# Side-chain substitutions in an antibody Fv against a flavin reductase-like protein

The site on this flavin reductase-like domain-containing protein from Erwiniaceae poses a mixed chemical problem. It consists largely of loops, in which histidines and charged side chains lie among methionine, proline and glycine, so a binder has to accommodate polar groups and nonpolar patches side by side. All structures and binding outcomes described here are computed, and none has been measured.

Target sequence: MTRNAFIHALESGVTGINIIATAGSAGRAGAVVDTLTSVSADRKLLMICLHRDHPLCPIIEENRRFSINVLSEMQKPIAQAFSGPDAQKEGFERGHWTESAAGNLLLHGAIAGFDCQLYHQLALDSHVLLVGEVQTVHRHPGMPLAKQARHYVLIQRDQP

Starting Fv: VH: EVKLVESGGDLVKPGGSLKLSCAASGFDFDDNAMSWVRQTPDKRLEWVATINLGGGYTYYPDSVKGRFTISRDNAKNTLYLQMSSLKSEDTAMYYCARNTENYYFVMDYWGQGTTVTVSS VL: DIELTQSPSSLTVTAGEKVTMSCKSSQSPDDDDGYDSYATWYQQKPGQPPKLLIYWTDIRASGVPDRFTGSGSGRDFTLTISSVQAEDLAVYYCQNEEDYIITFGAGTKLELK

Predicted starting complex, target first:
């Protein structure tokens, strides 16, 4: 099995687009992530996966907290800003961000916001799994921003 | 720059049907949710319908649910409102509105409106 | 269903005065569902469509002068005009959204003496 065959298989599904953000003594930073998953509903744990060399990793480690902001389809420009060469400046200049009680940055209008304390991190090969314990959640109406096979896609409800 | 031009407003009898259109220009129409909002003769604003970017999800208040259908044609940059079983309380100025970049239910640009009168 | 109550229904003031108007939403049966409540304010001048003024309770729309300030939390929202000018004569509508239902207040009419 080739690396390309593996990646193409992974990309076949539809994924949501999220912004992970952190703020604290190490400063603020954010990135696009599409690896959000639930770990435990009882403990309110979620996790995301980042490349270990990602600049966000040491910042989150120092700040001990992060937010996950699930983007709506109306928020594609925010995802694009965080994917560009000046992401740390241009990203936070798009949309409106409010500091949570825990000190994280929450994006206004995101269809879900998870305000997390860093619960655990696990280094695996080239990547780090970051597990967050969710302190509060915020919800807003909207359809999610989505990708399939590296393309932004529109989700359509199946008719009854 | 941004333009929303409503058309199709008319005088109709109770029980009748009417289809409104809204021509959009000056922005990427398929990147925005769109809404219809009406203003009744007493100047009250009433939300009528919202449709998402692709048209797959539509939202209505109970007062029009089942009687009105919002739709869009992104290839033609056009929003529609199909109204049926019209009642006298549907008499209003109907506005086409663009929803903001970040919020489905905040309307940052409104057209001039088209008048629907339901009268015997 | 949610009702928005705006008060007062009308105001008559002298140019340069500070004006405050209120918007209050009724209680939703499902308040603990993580939905945050936010107010949106529109300005409507005679013969014109409504114009977005404030959204997300306190964010001014593009081109809106900083004499307009939105505030509030929970179910109580306020629009303040720090120094009323002649061009501010309009009806001001608040709007709220809860559970995919949009509700408008009845409006506050602002007039000058």
């Amino acid at each position: 099995m080739t690396r390309n065959a593996f990646i193409h298989a992974l990309e076949s599904g539809v994924t949501g687009i999220n912004i992970i953000a952190t703020a604290g003594s190490a400063g603020r930073a954010g990135a696009v992530v599409d690896t959000l998953t639930s770990v435990s509903a009882d403990r309110k744990l979620l996790m995301i996966c980042l490349h270990r060399d990602h600049p966000l990793c040491p910042i989150i480690e120092e700040n001990r907290r992060f937010s996950i902001n699930v983007l709506s389809e109306m928020q594609k420009p925010i995802a694009q800003a965080f994917s560009g060469p000046d992401a740390q400046k241009e990203g936070f200049e798009r949309g409106h961000w409010t500091e949570s009680a825990a000190g994280n940055l929450l994006l206004h209008g995101a269809i879900a916001g998870f305000d997390c304390q860093l619960y655990h991190q696990l280094a695996l090969d080239s990547h780090v799994l970051l597990v967050g314990e969710v302190q509060t959640v915020h919800r807003h109406p909207g359809m999610p921003l989505a990708k399939q096979a590296r393309h932004y896609v529109l989700i359509q409800r199946d008719q009854p | 720059e941004v333009k929303l031009v409503e058309s199709g407003g008319d005088l109709v009898k109770p029980g009748g049907s009417l289809k409104l259109s809204c021509a959009a220009s000056g922005f990427d129409f398929d990147d925005n949710a769109m809404s219809w909002v009406r203003q009744t003769p007493d100047k009250r604003l009433e939300w009528v319908a919202t449709i998402n970017l692709g048209g797959g999800y539509t939202y209505y208040p109970d007062s029009v649910k089942g009687r009105f259908t919002i739709s869009r044609d992104n290839a033609k940059n056009t929003l529609y409102l199909q109204m049926s079983s019209l009642k006298s309380e549907d008499t209003a100025m109907y506005y086409c509105a663009r929803n903001t970049e970040n919020y489905y239910f905040v309307m940052d640009y409104w057209g001039q409106g088209t008048t629907v009168t339901v009268s015997s | 269903d949610i009702e928005l109550t705006q008060s007062p229904s009308s105001l008559t003031v002298t140019a340069g005065e500070k004006v405050t108007m209120s918007c209050k939403s009724s209680q939703s049966p499902d308040d603990d569902d993580g939905y945050d409540s936010y107010a949106t304010w529109y300005q409507q001048k005679p013969g014109q469509p409504p114009k977005l003024l404030i959204y997300w309770t306190d964010i001014r729309a593009s081109g809106v002068p900083d004499r307009f300030t939105g505030s509030g939390s929970g179910r109580d929202f306020t629009l303040t005009i720090s120094s009323v000018q002649a061009e501010d004569l309009a009806v001001y509508y608040c709007q709220n959204e809860e559970d995919y239902i949009i509700t408008f207040g009845a409006g506050t009419k602002l007039e000058l003496k």

Numbering runs sequentially along each chain rather than by an antibody scheme. Binder residues are labelled heavy or light, and all others belong to the target. In the starting model, the heavy chain gathers around target E73 and M74, while the light chain meets H96 and the loop from H138 to G142. Each variant is made from the running best and ranked against it on predicted binding.

## 1. Light G34W

Light G34W ranks worse and is dropped. The glycine, in CDR-L1, forms a main-chain hydrogen bond with the backbone of target R139, whereas the tryptophan variant cannot be placed reliably. Glycine allows close approach and unusual backbone angles, and a bulky indole may compromise either.

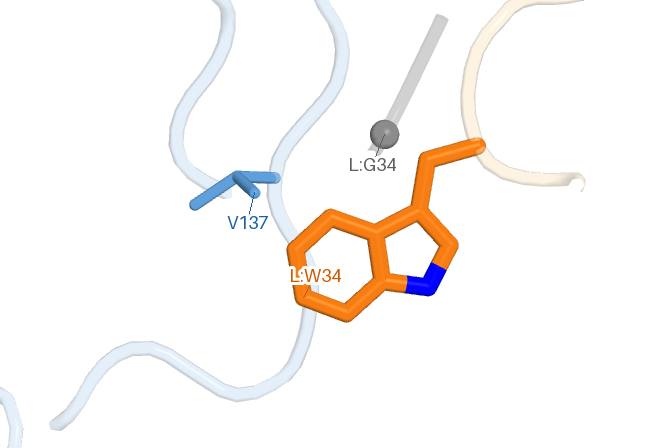
Light G34W near target V137, with the old side chain in gray, the new one in orange and target residues in blue. These views use one predicted model apiece and draw its polar contacts as dashes; the description keeps to bonds found in a majority of the models.

## 2. Heavy N99E

Heavy N99E ranks about the same, so the starting design stays. This CDR-H3 asparagine only grazes target M74, and glutamate makes no lasting contact. Elsewhere, light Y55 loses its packing against H96. A carboxylate has little to offer methionine, and the position appears peripheral.

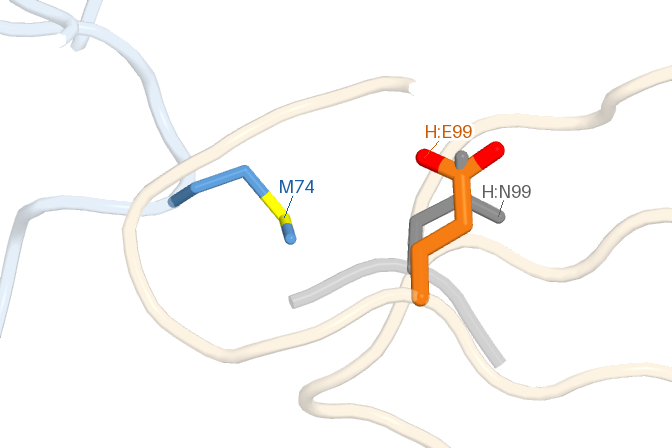
Heavy N99E beside target M74.

## 3. Heavy N102Y

With heavy N102Y, the design ranks better and becomes the running best. Asparagine at this CDR-H3 position merely skims several target residues. Tyrosine settles against Q75, R94, G95 and the helical residues P77 and I78. Its broad ring probably covers nonpolar surface that the short amide leaves exposed.

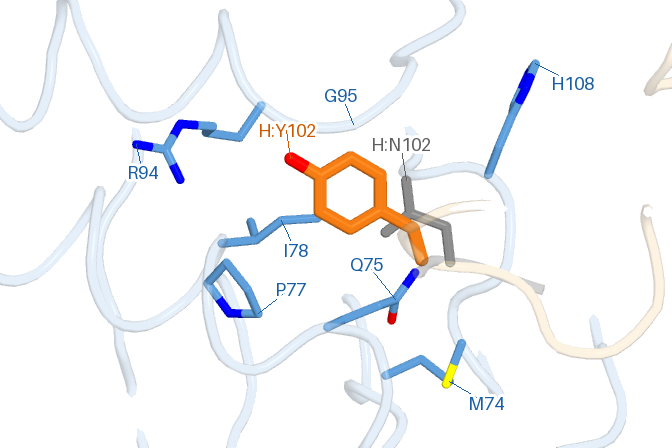
Heavy N102Y with target M74, Q75, P77, I78, R94, G95 and H108.

## 4. Heavy Y57R

Heavy Y57R ranks far worse and is discarded. The CDR-H2 tyrosine lies against target M143, Q156 and R157 and hydrogen-bonds to the R157 backbone. With arginine, no dependable binding arrangement emerges. A long, positively charged side chain next to R157 is a plausible cause.

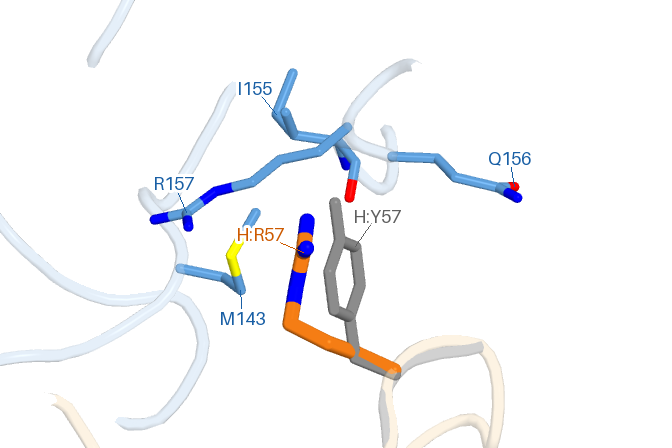
Heavy Y57R, laid onto the earlier design's pose, with target M143, I155, Q156 and R157.

## 5. Light W56T

The light W56T variant ranks far worse, and tryptophan stays. In CDR-L2, the indole rests against target H108, G109 and H140, while the threonine variant leaves the placement of the Fv uncertain. A short, branched side chain presumably cannot replace an aromatic face spanning these histidines.

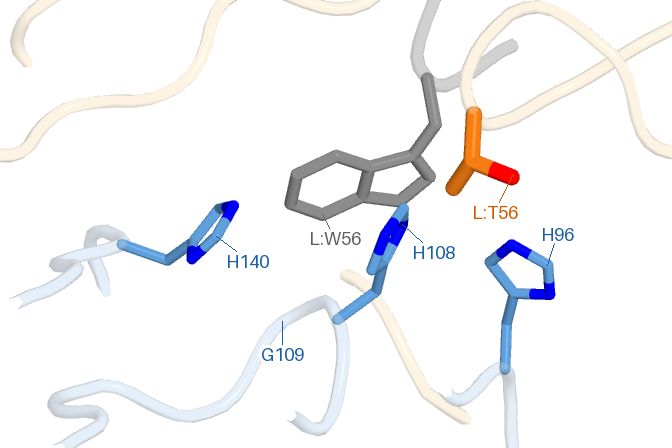
Light W56T with target H96, H108, G109 and H140.

## 6. Light Y38S

Light Y38S leaves the ranking essentially unchanged and is not adopted. The CDR-L1 tyrosine leans on target H140, and serine keeps no persistent contact. Meanwhile, light D36 gains a main-chain hydrogen bond with the R139 backbone. Either that bond compensates or the ring contributes little.

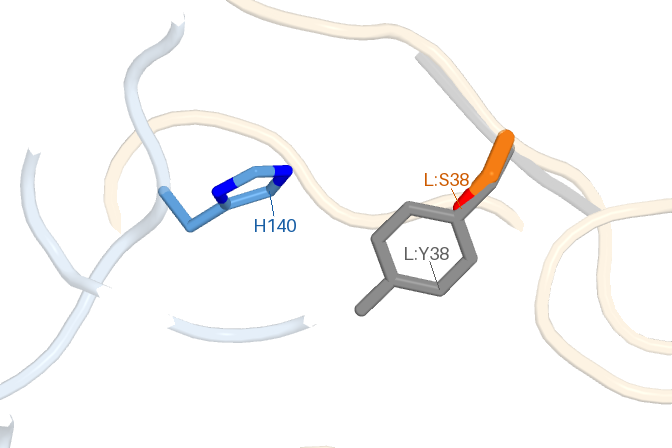
Light Y38S beside target H140.

## 7. Light W56F

Light W56F ranks better and joins heavy N102Y in the running best. Phenylalanine meets the same target residues as tryptophan: H108, G109 and H140. Elsewhere, heavy Y57 leaves Q156 and R157, gaining contact with E73 and L154 and a hydrogen bond to the I155 backbone. Given the threonine result, an aromatic ring seems important here, and the smaller ring may let the Fv seat more comfortably.

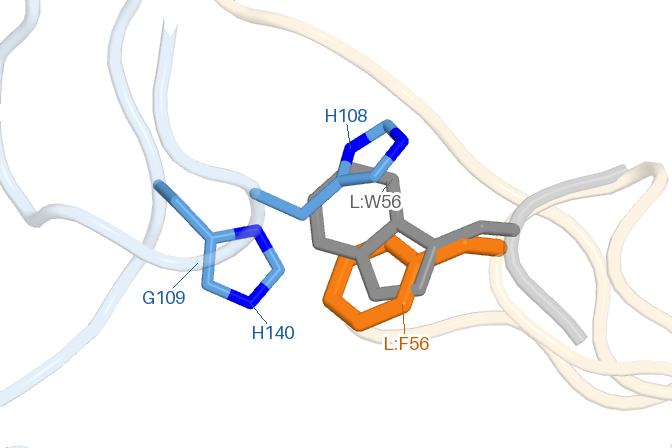
Light W56F with target H108, G109 and H140.

## 8. Heavy Y102W

Heavy Y102W ranks worse, so tyrosine remains. Tryptophan keeps target I78 and G95 but loses P77 and R94. Among other rearrangements, heavy Y103 loses its hydrogen bond to the H96 backbone. Aromatic character alone appears insufficient, as the larger indole probably fits this patch less well.

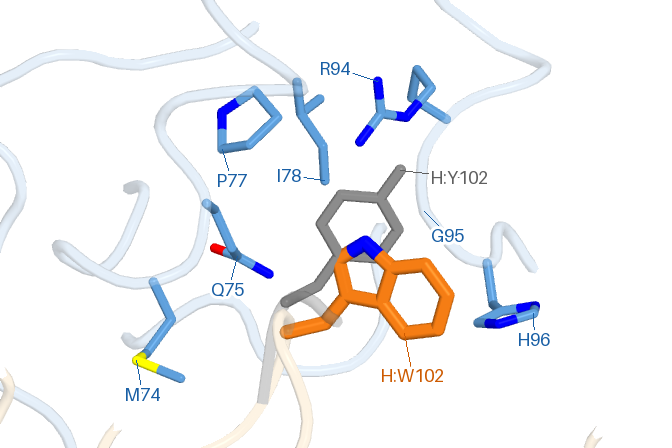
Heavy Y102W with target M74, Q75, P77, I78, R94, G95 and H96.

## 9. Light Y100K

With light Y100K, the design ranks worse and is set aside. The CDR-L3 tyrosine contacts target P141, G142 and R157, forming hydrogen bonds to R157 and the G142 backbone. Lysine retains only the P141 contact. It lacks a flat face to lay against the proline-glycine segment, and its charge is probably unwelcome near R157.

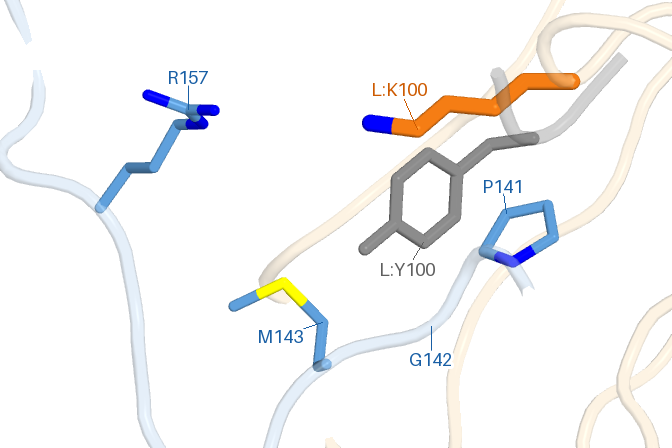
Light Y100K with target P141, G142, M143 and R157.

## 10. Heavy Y102Q

Heavy Y102Q ranks far worse and is not kept. Glutamine gives up tyrosine's packing against target P77, I78, R94 and G95, only brushing Q75, H108 and G109. The Fv moves on the target, and a salt bridge gained between heavy E101 and R94 does not make up the loss. Like asparagine, this amide seems unable to cover the patch.

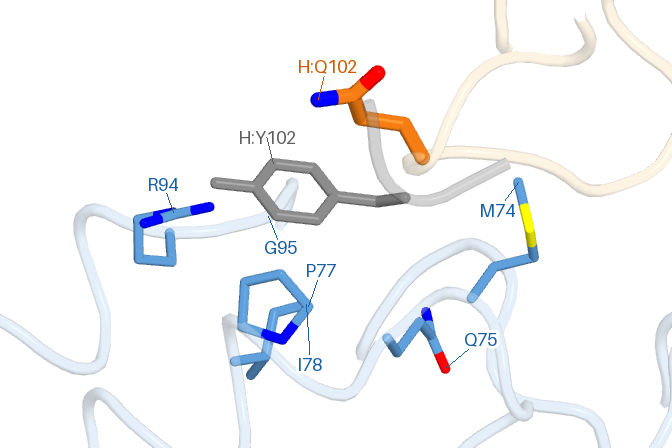
Heavy Y102Q with target M74, Q75, P77, I78, R94 and G95.

## 11. Heavy Y102D

The heavy Y102D variant ranks worse, leaving the running best as it is. Aspartate trades the ring's packing for a hydrogen bond to target H96, and the Fv again changes position. That bond may explain why the penalty is milder than with glutamine. Although R94 is nearby, aspartate forms no salt bridge with it.

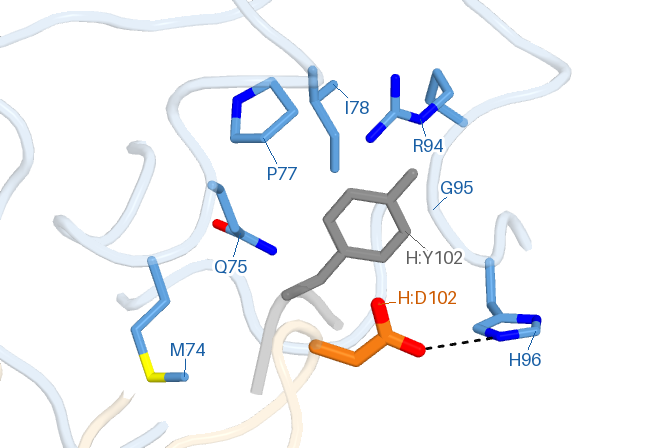
Heavy Y102D with target M74, Q75, P77, I78, R94, G95 and H96.

## 12. Heavy Y57N

Heavy Y57N ranks about level with the running best, which keeps its tyrosine. The ring's contacts with target E73, M143, L154 and I155 disappear, but asparagine preserves the hydrogen bond to the I155 backbone and adds one to that of R157. A small, neutral amide thus appears adequate, suggesting that the arginine result reflects charge or length more than loss of the ring.

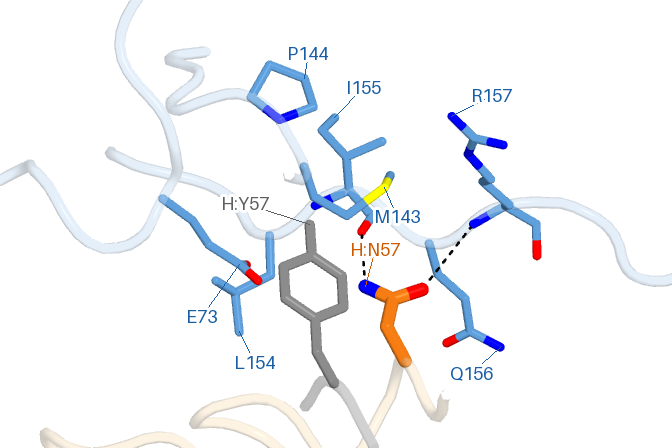
Heavy Y57N with target E73, M143, P144, L154, I155, Q156 and R157.

## 13. Light E97P

Light E97P ranks better and is carried forward. The CDR-L3 glutamate rests against target H140, whereas proline has no consistent contact. Hydrogen bonds appear between heavy Y103 and H96 and between light Y38 and H140, while light G34 loses its bond to the R139 backbone. The contacts do not clearly explain the gain. Proline may stiffen the loop, or removing a charge may lower the cost of shedding water.

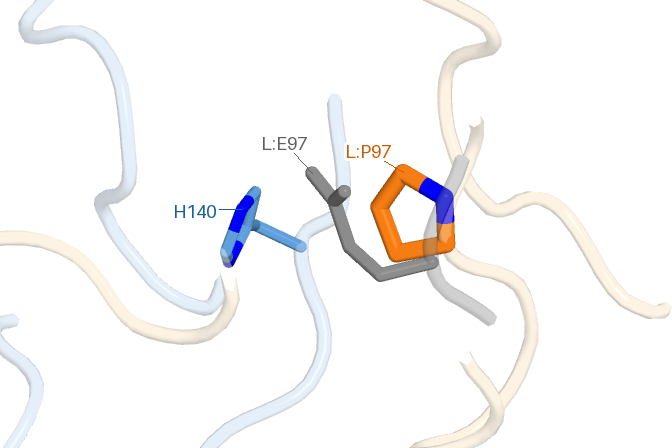
Light E97P beside target H140.

## 14. Heavy Y104L

Heavy Y104L ranks better and is retained. The CDR-H3 tyrosine hydrogen-bonds to target E73 and lies against E73, M74 and G142, while leucine keeps only M74. Light Y38 also moves from H140 to H108. An improvement despite lost contacts is not readily explained, although a compact aliphatic side chain may suit methionine and ease crowding.

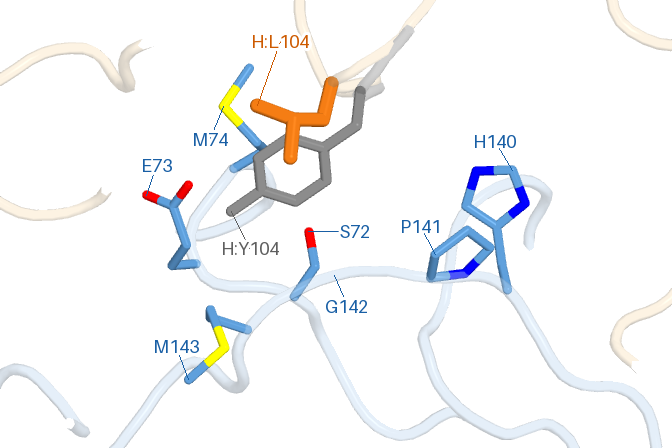
Heavy Y104L with target S72, E73, M74, H140, P141, G142 and M143.

## The final design and what the site favors

The best design overall combines heavy N102Y/Y104L with light W56F/E97P. It ranks far better than the start in predicted binding, and its interface is modelled with confidence.

Final Fv: VH: EVKLVESGGDLVKPGGSLKLSCAASGFDFDDNAMSWVRQTPDKRLEWVATINLGGGYTYYPDSVKGRFTISRDNAKNTLYLQMSSLKSEDTAMYYCARNTEYYLFVMDYWGQGTTVTVSS VL: DIELTQSPSSLTVTAGEKVTMSCKSSQSPDDDDGYDSYATWYQQKPGQPPKLLIYFTDIRASGVPDRFTGSGSGRDFTLTISSVQAEDLAVYYCQNPEDYIITFGAGTKLELK

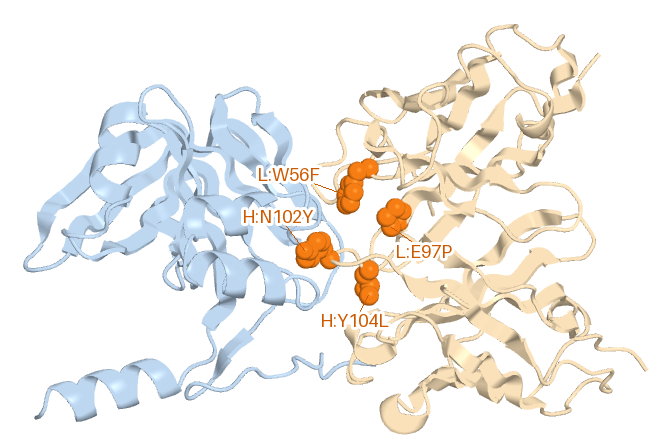
The whole final complex, with the target in pale blue, the binder in pale orange and side chains that differ from the start as orange spheres.

The predictions favor well-fitted aromatic rings at the main contact points: tyrosine at heavy 102 against target P77, I78, R94 and G95, phenylalanine at light 56 against H108 and H140, and tyrosine at light 100 along P141 and G142. They also favor leucine at heavy 104 beside M74 and proline at light 97, though the reasons are less certain.

Heavy 57 accepts tyrosine or asparagine, both neutral and able to hydrogen-bond to the I155 backbone, while light 38 and heavy 99 tolerate the substitutions tried. Heavy N52 at E73, heavy Y103 and light Y55 at H96, and light D36 at H138 and R139 supply further modelled hydrogen bonds, but their importance is untested.

The predictions argue against positive side chains near R157 at heavy 57 or light 100, tryptophan in place of light G34, and threonine at light 56. At heavy 102, they disfavor both ringless polar side chains and the larger tryptophan. On this surface, the shape of a side chain appears to matter more than its bulk or the number of residues it touches.